# A Minibinder for an ArnR1-like Winged Helix-Turn-Helix Protein

The target is an ArnR1-like winged helix-turn-helix domain-containing protein from Methanomethylovorans, or possibly a single domain of it.

Target sequence: MVETDDLDDLIMTKPGPREAKKMEHDMLNRAASNPVRRKLIQEIGIYGASKDELLKNLALQETAFKFQIDYLLHQELVKEEEGKYRLTDKGLEILEMHR

The binder is a 90-residue minibinder that begins as: PSEATKAVLKAEFKALVEELIEEGEQALEEFRKEHPGIEFPDSYFQYFLNFMNSVIEDSEPENFAQDLAVAKEALQEFIDTQNMYLSYFQ

In silico complex, binder last:
């Protein structure tokens, strides 16, 4: 009789559909919970903004800006187009929730 | 402003950030060891590493203290992301 170890891991390999949707929602809310990320989302707005505009208008240190903007890019809340940062559809949802 | 002094300060700064990188690597190693059935996305680790390496490469001496504080925040964010990800399997 052969036993496999795969049964021990089955329930822990990935979340179910409902759990995955909740996790995605919580990741978005967490992105918006940081004050710097909220200000970046608001300043980018519906029109977009350049790096120089964001640094100037928010008085951000470059390293702090880099960390937070890279976080927003990684989470696909922000995208870079034609030398500007713009909100994705997800980013626009966050903007509307925190107006 | 001595170039030798700047090099010593840069080396000390690099060592401090590398300690933070090692802490993140150890946290991920422990995560994987204790939860071998859970696939933590490699993209979060690569984002962490890429950011930390950019801090080492780009920081200037006048910014070392501020940049170290940001690097510590990045480490904490990486650890928090691991814990949040784990909570969906418990």

The site lies mainly on two helical stretches of the target. One presents Met23 and Met27 among the charged residues Lys22, Asp26 and Arg30, with Arg37 farther along the chain. The other follows the loop residue Gln61 and presents Thr63, Ala64, Lys66, Phe67, Asp70, Tyr71, His74 and Gln75.

All structures and binding effects described here are inferred by computation, not observed. Each trial makes one edit to the parent, meaning the best design up to that point.

## Trial 1: Phe51→Leu

Swapping in leucine for Phe51 is predicted to weaken binding. In the parent, this residue of binder helix 2 rests against target Thr63, Lys66 and Phe67. The variant cannot be placed reliably on the target, which suggests that a smaller aliphatic group is a poor substitute for the broad ring. Phe51 stays.

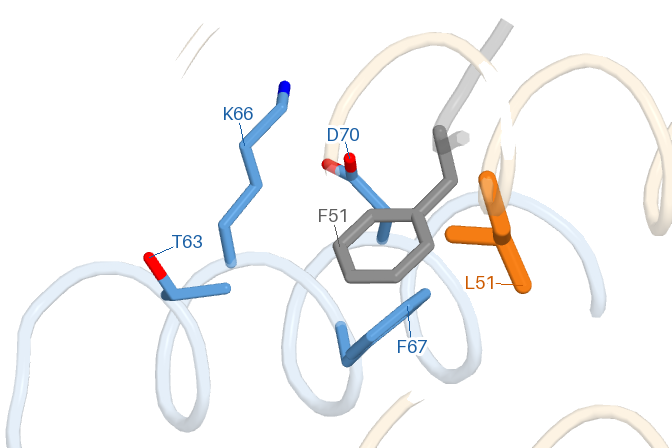
Phe51→Leu, with the old side chain in gray, the new one in orange, and target Thr63, Lys66, Phe67 and Asp70 in blue. Only one of the repeated predictions is pictured each time, with dashes for its possible hydrogen bonds; the discussion ignores those that don't recur across predictions.

## Trial 2: Val70→Ser

After Val70→Ser, the binder is expected to hold the target more loosely than the parent does. Val70, on binder helix 3, covers target Thr63, Ala64 and Phe67, whereas the serine variant has no well-defined binding mode. A small polar side chain probably suits this largely nonpolar patch poorly, and the edit is dropped.

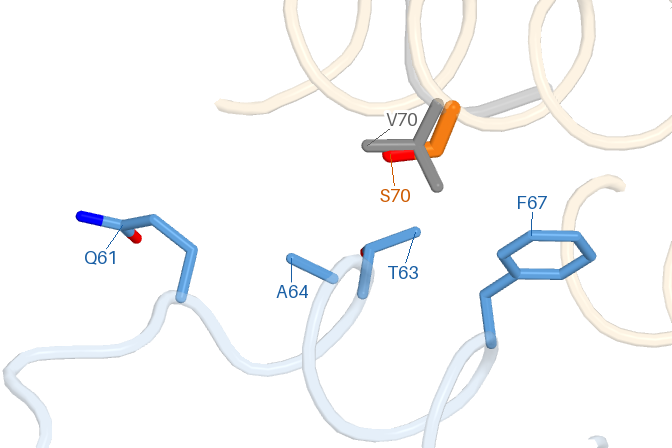
Val70→Ser beside target Gln61, Thr63, Ala64 and Phe67.

## Trial 3: Ile38→Val

The edit is Ile38→Val, and the result is modelled to bind about as tightly as the parent. From a binder loop, isoleucine leans on target Met12, while the shorter valine only grazes Thr13. The Met12 contact therefore appears to contribute little. The parent is unchanged.

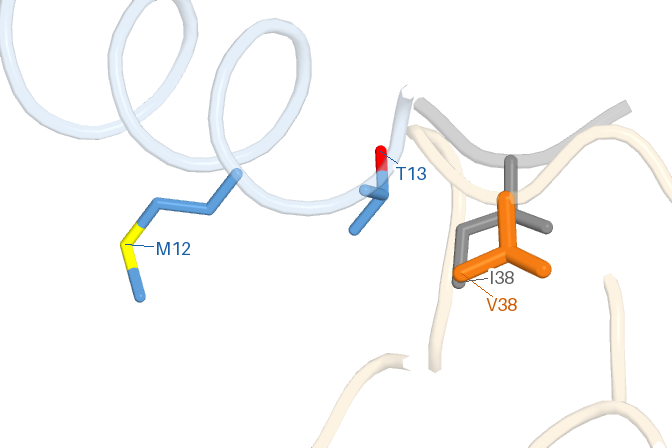
Ile38→Val with target Met12 and Thr13.

## Trial 4: Thr81→Asp

Thr81→Asp amounts to a neutral edit for predicted binding. The threonine, on helix 3, scarcely reaches target Met27 and Arg30. Aspartate meets Met27, forms a salt bridge with Arg30 and hydrogen-bonds to target Tyr71, and binder Tyr44 gains a hydrogen bond to target Gln75. However, binder Glu77 loses its hold on Tyr71, so gains and losses may cancel. The edit is not retained.

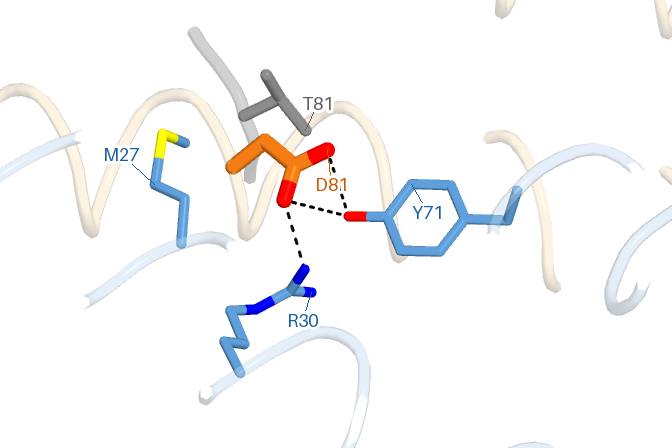
Thr81→Asp with target Met27, Arg30 and Tyr71.

## Trial 5: Tyr47→Leu

Replacing Tyr47 with leucine gives a stronger predicted binder. The tyrosine, on helix 2, lies against target Phe67, Asp70, Tyr71 and His74 and hydrogen-bonds to the Phe67 backbone. Leucine gives up Phe67 but keeps the rest. Nearby, binder Ser43 now touches and hydrogen-bonds to target His74, and binder Tyr44 hydrogen-bonds to target Gln75.

The smaller side chain may let this part of the helix settle against the target, more than repaying the lost bond. This variant becomes the parent.

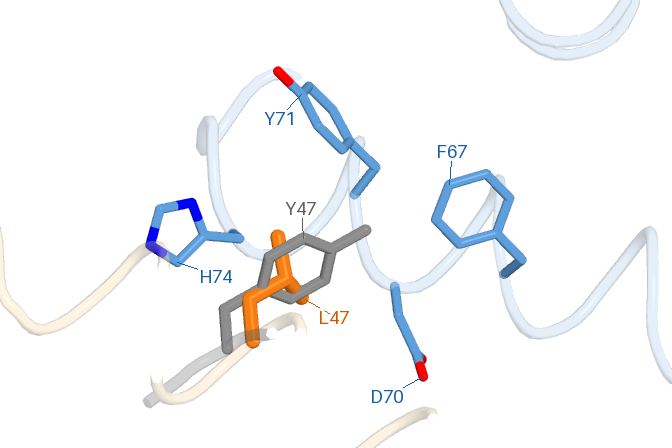
Tyr47→Leu among target Phe67, Asp70, Tyr71 and His74.

## Trial 6: Ala74→Val

With Ala74→Val, the computed grip on the target loosens. Either residue at this helix 3 position touches target Phe67, but with valine, binder Ser43 and Tyr44 lose their packing against target His74, and binder Phe51 leaves target Lys66. The added bulk plausibly acts as a wedge that lifts helix 2. Alanine stays.

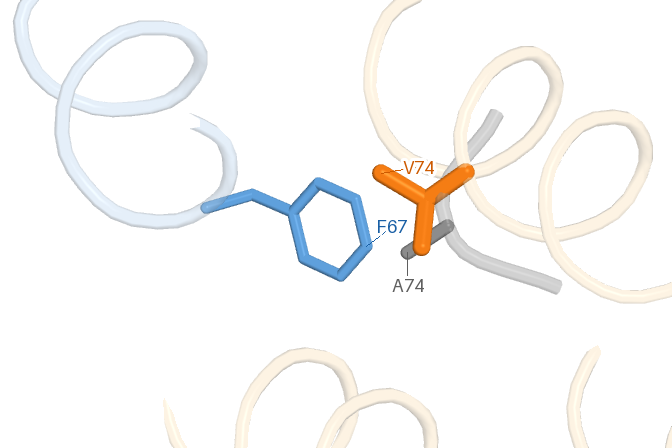
Ala74→Val opposite target Phe67.

## Trial 7: Ser54→Ala

Here the edit is Ser54→Ala, and the prediction is a looser binder than the parent. Serine on helix 2 sits against target Lys66, which alanine only brushes. Farther away, binder Glu77 and Asp80 lose their salt bridges to target Arg30. Removing the hydroxyl may shift the binder's seating, although the local contacts do not show how. The edit is discarded.

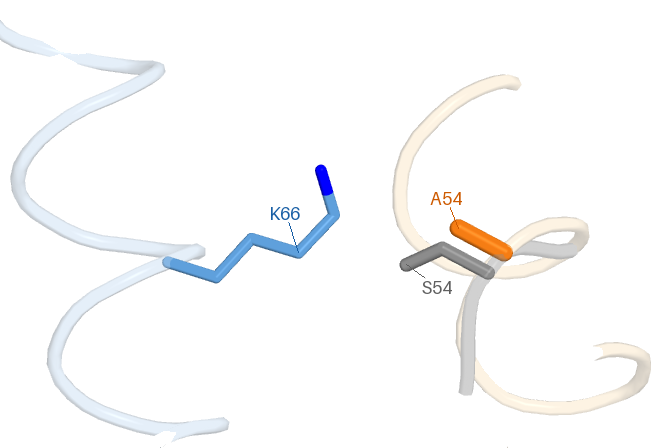
Ser54→Ala beside target Lys66.

## Trial 8: Asp67→Leu

Asp67→Leu is a large downgrade to predicted binding. Binder Asp67, on helix 3, touches target Thr63 and hydrogen-bonds to it. Leucine keeps the touch but cannot form the bond. Packing also lapses between binder Ser43, Phe51 and Val70 and target His74, Lys66 and Phe67, respectively. The carboxylate seems to help align the wider interface, and it is kept.

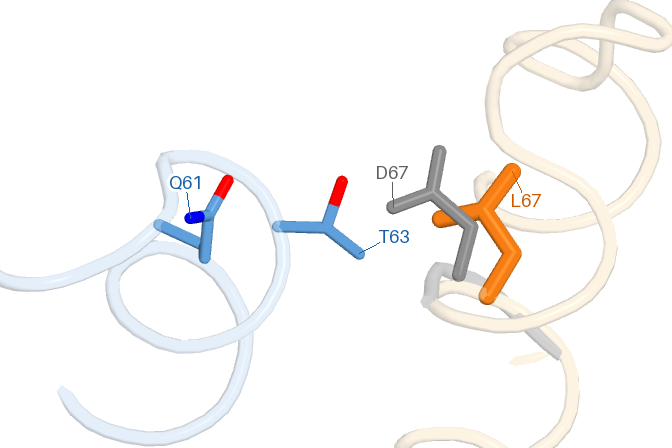
Asp67→Leu with target Gln61 and Thr63.

## Trial 9: Val55→Ile

Putting isoleucine in place of Val55 is expected to leave a weaker binder. A glancing contact from helix 2 to target Thr63 becomes a fuller one, and binder Tyr88 picks up target Lys22. These added contacts do not explain the decline. Valine stays.

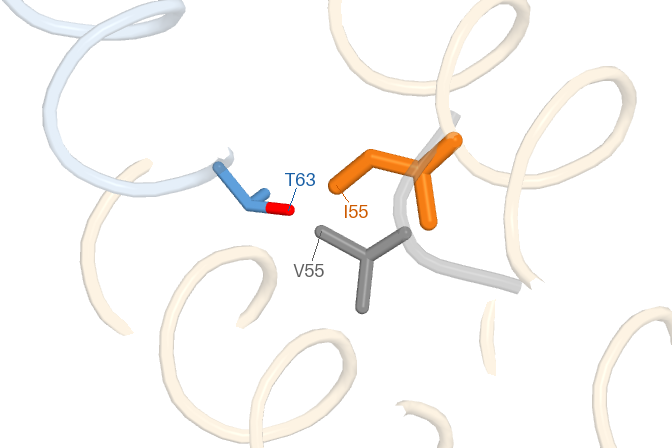
Val55→Ile near target Thr63.

## Trial 10: Glu77→Gln

After Glu77→Gln, the modelled binder holds on less tightly than the parent. Glu77, on helix 3, forms salt bridges with target Arg30 and Arg37, lies against Phe67 and Tyr71, and hydrogen-bonds to Tyr71. Glutamine manages only the Phe67 contact and a hydrogen bond to Arg37. Binder Asp80 also loses its bridge to Arg30, and binder Met84 parts from target Asp26.

Since glutamine has nearly the same shape as glutamate, the missing charge is the likely cause. Glu77 is retained.

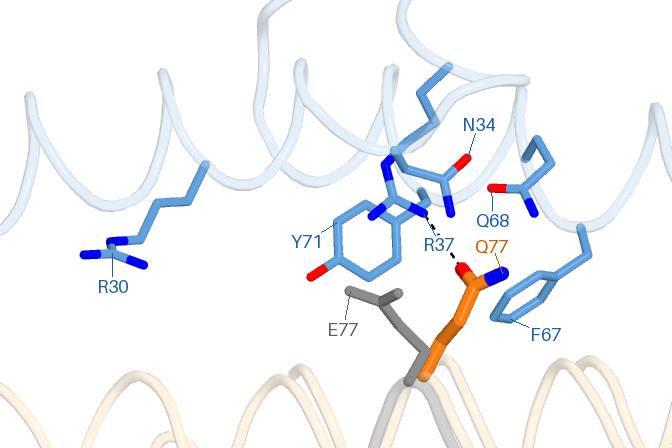
Glu77→Gln amid target Arg30, Arg37, Phe67 and Tyr71.

## Trial 11: Tyr88→Asp

The edit under evaluation is Tyr88→Asp, and computed binding is looser than the parent's. The tyrosine, late in helix 3, covers target Met23 and Asp26 and hydrogen-bonds to Asp26. Aspartate instead pairs with target Arg30, while binder Glu77 loses that salt bridge and hydrogen-bonds to target Asn34. Binder Tyr44 trades target Met27 for Tyr71, and binder Val70 leaves target Phe67.

The new ion pair apparently just displaces an existing one, at the cost of the ring's packing. The parent stands.

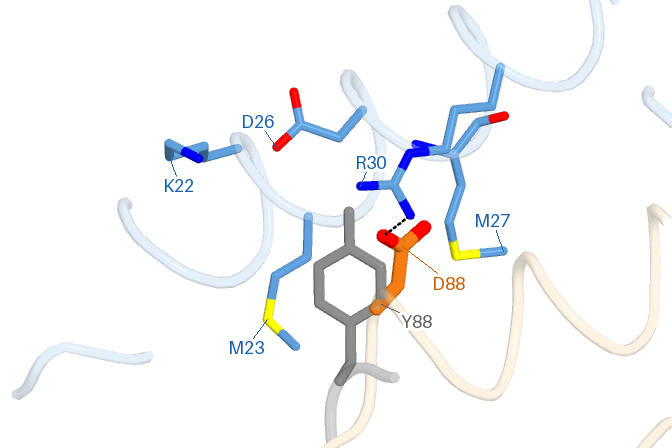
Tyr88→Asp with target Lys22, Met23, Asp26, Met27 and Arg30.

## Trial 12: Gly37→Phe

Gly37→Phe can be regarded as neutral for predicted binding. This binder loop position skims target Ile11 and Thr13 as glycine, and Met12 and Thr13 as phenylalanine. The ring evidently finds nowhere to bury itself, and it is not carried forward.

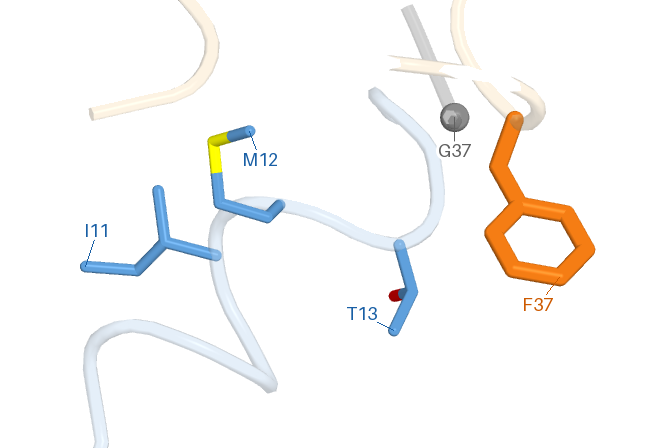
Gly37→Phe near target Ile11, Met12 and Thr13.

## Trial 13: Gln66→Asn

Exchanging Gln66 for asparagine is predicted to leave an equally good binder. The glutamine, on helix 3, makes only marginal contact with target Gln61. Asparagine rests against that residue and hydrogen-bonds to it, and binder Tyr88 gains contact with target Lys22. A bond at the rim of the site may do little more than replace one to water. Gln66 stays.

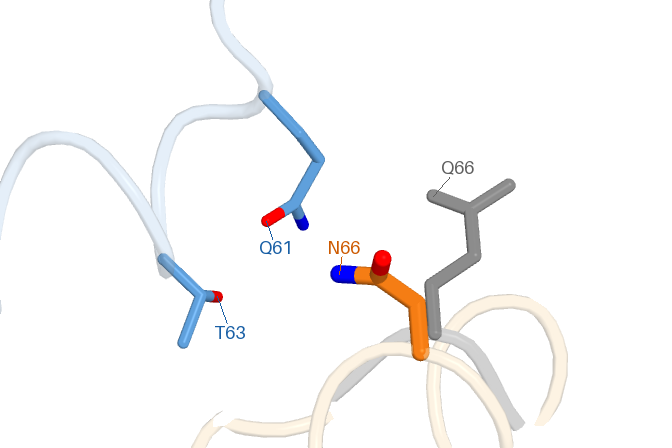
Gln66→Asn with target Gln61 and Thr63.

## Trial 14: Glu77→Arg

After Glu77→Arg, the expected hold on the target is far looser. Where the parent's glutamate engages target Arg30, Arg37, Phe67 and Tyr71, the variant yields no dependable complex. A long, positively charged side chain facing the target's arginines probably turns attraction into repulsion. The edit is rejected.

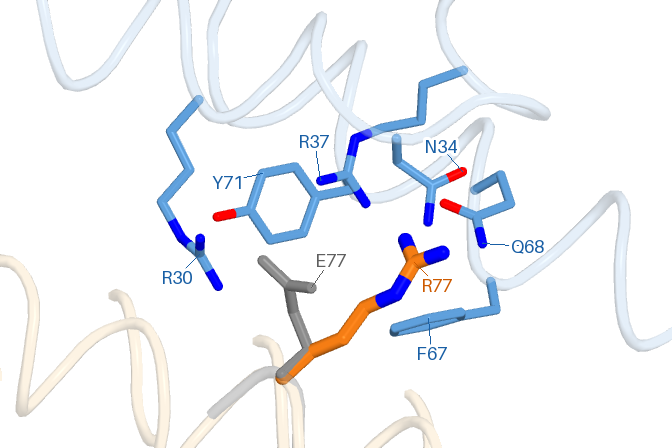
Glu77→Arg, overlaid on the parent's pose, with target Arg30, Arg37, Phe67 and Tyr71.

## Trial 15: Gln66→His

This trial evaluates Gln66→His, and the variant is computed to bind about as tightly as the parent. Like asparagine, histidine turns a faint contact with target Gln61 into packing and a hydrogen bond. The repeated result supports the inference that this interaction is worth little. The parent is unchanged.

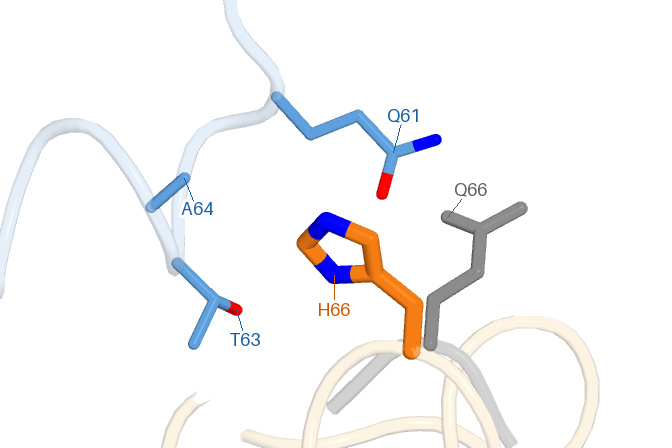
Gln66→His beside target Gln61, Thr63 and Ala64.

## Trial 16: Met84→Trp

Met84→Trp is a large upgrade to predicted binding. From helix 3, methionine touches target Asp26 and Arg30. Tryptophan keeps these and extends over target Met23 and Met27, while binder Phe89 moves from target Thr13 to Met23.

Flexible methionine side chains mould well to aromatic faces, so the broad indole probably buries nonpolar surface that the parent leaves underused. That appears to outweigh the loss of binder Asp80's salt bridge to Arg30 and of binder Val70's contact with target Phe67. The variant, carrying Leu47 and Trp84, becomes the parent.

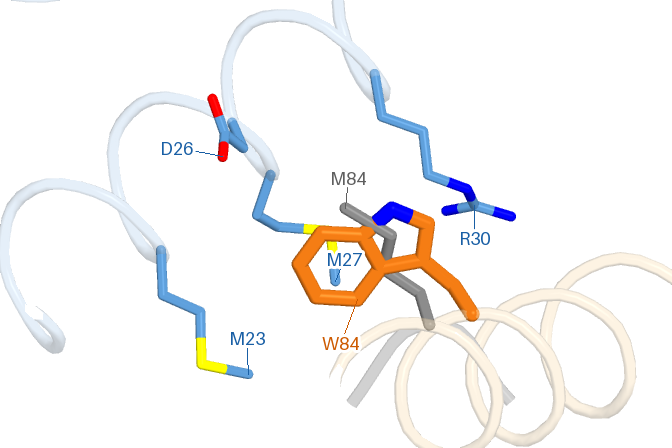
Met84→Trp against target Met23, Asp26, Met27 and Arg30.

## Trial 17: Glu77→Asn

Swapping in asparagine for Glu77 leaves a far weaker predicted binder. The links to target Arg30, Arg37 and Tyr71 disappear, and only Phe67 remains in reach. Binder Trp84 also slips off target Met23. New contacts arise, including a backbone hydrogen bond between binder Gly37 and target Thr13, but they do not compensate. Asparagine seems to lack both the charge and the length needed here, so glutamate stays.

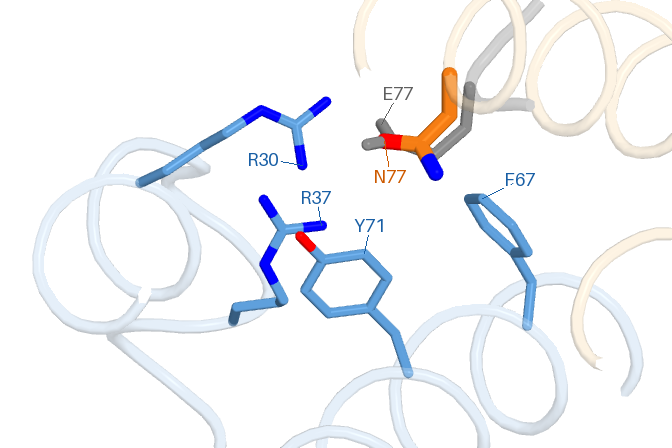
Glu77→Asn with target Arg30, Arg37, Phe67 and Tyr71.

## Trial 18: Glu77→Lys

With Glu77→Lys, the binder is modelled to hold on far more loosely than the parent. The carboxylate that pairs with target Arg30 and Arg37 is gone, and no trustworthy bound arrangement emerges. As with arginine, repulsion between like charges is the probable reason. The edit is dropped.

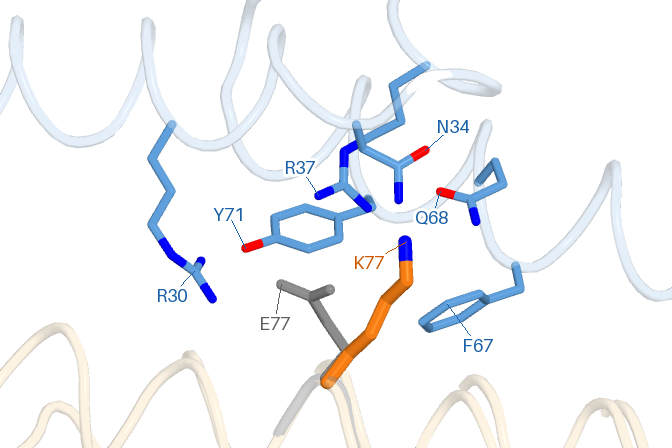
Glu77→Lys, overlaid on the parent's pose, with target Arg30, Arg37, Phe67 and Tyr71.

## Trial 19: Ser54→Gln

The edit is Ser54→Gln, and predicted binding is about the same as the parent's. In this parent, serine only brushes target Lys66, and glutamine does no more. Together with the alanine result on an earlier parent, this hints that polarity matters more than length here. Serine is kept.

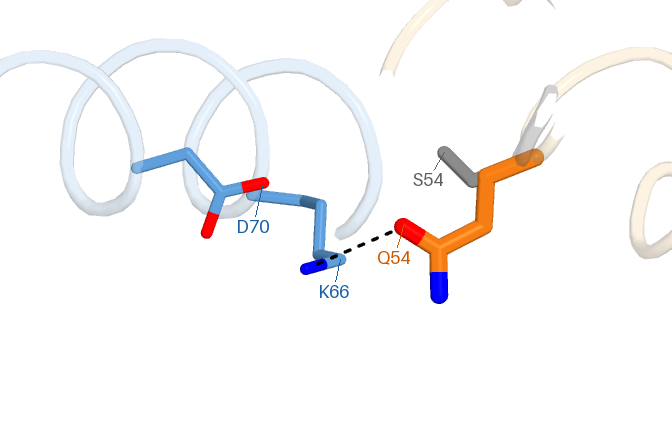
Ser54→Gln near target Lys66 and Asp70.

## The resulting design

The best design carries Tyr47→Leu and Met84→Trp. It is predicted to bind far better than the starting design, and its interface is modelled with confidence.

Final sequence: PSEATKAVLKAEFKALVEELIEEGEQALEEFRKEHPGIEFPDSYFQLFLNFMNSVIEDSEPENFAQDLAVAKEALQEFIDTQNWYLSYFQ

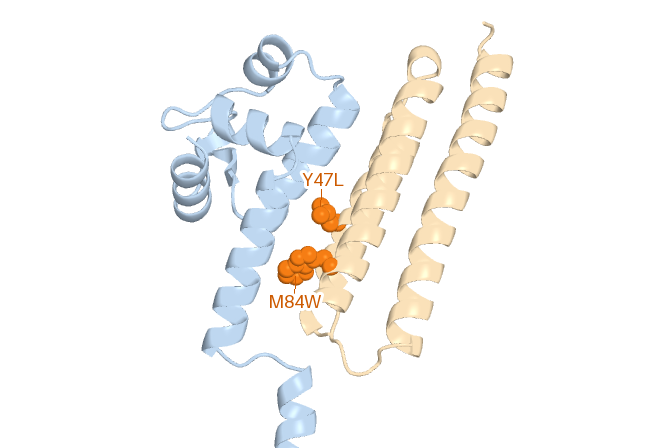
The whole final complex, with the target in pale blue, the binder in pale orange, and binder Leu47 and Trp84 as orange spheres.

## What the target wants from a binder

The predictions favor nonpolar cover for both helical stretches, with an acidic anchor between them. That anchor is glutamate at binder position 77, which reaches target Arg30, Arg37 and Tyr71. Glutamine lowers predicted binding, and asparagine, arginine and lysine lower it greatly.

Over target Met23 and Met27, the predictions favor aromatic side chains: tryptophan at binder position 84 and tyrosine at 88, accompanied by the untested Tyr44, Tyr85 and Phe89. Around target Thr63 and Phe67, fit appears to matter more than bulk. Here the favored binder residues are phenylalanine at 51, valine at 55 and 70, a small alanine at 74 and a hydrogen-bonding aspartate at 67. Leucine is preferred to tyrosine at 47, with binder Ser43 and Tyr44 bonding to target His74 and Gln75. Binder positions 37, 38 and 66 tolerate the edits tried without gaining from them, and 54 accepts serine or glutamine.

The predictions argue against positive charge opposite the target's arginines, a nonpolar replacement for binder Asp67, extra bulk at 55 or 74, and smaller side chains at 51, 54 or 70. They also give no reward for a new acid near target Arg30 when it costs binder Glu77 an existing partner.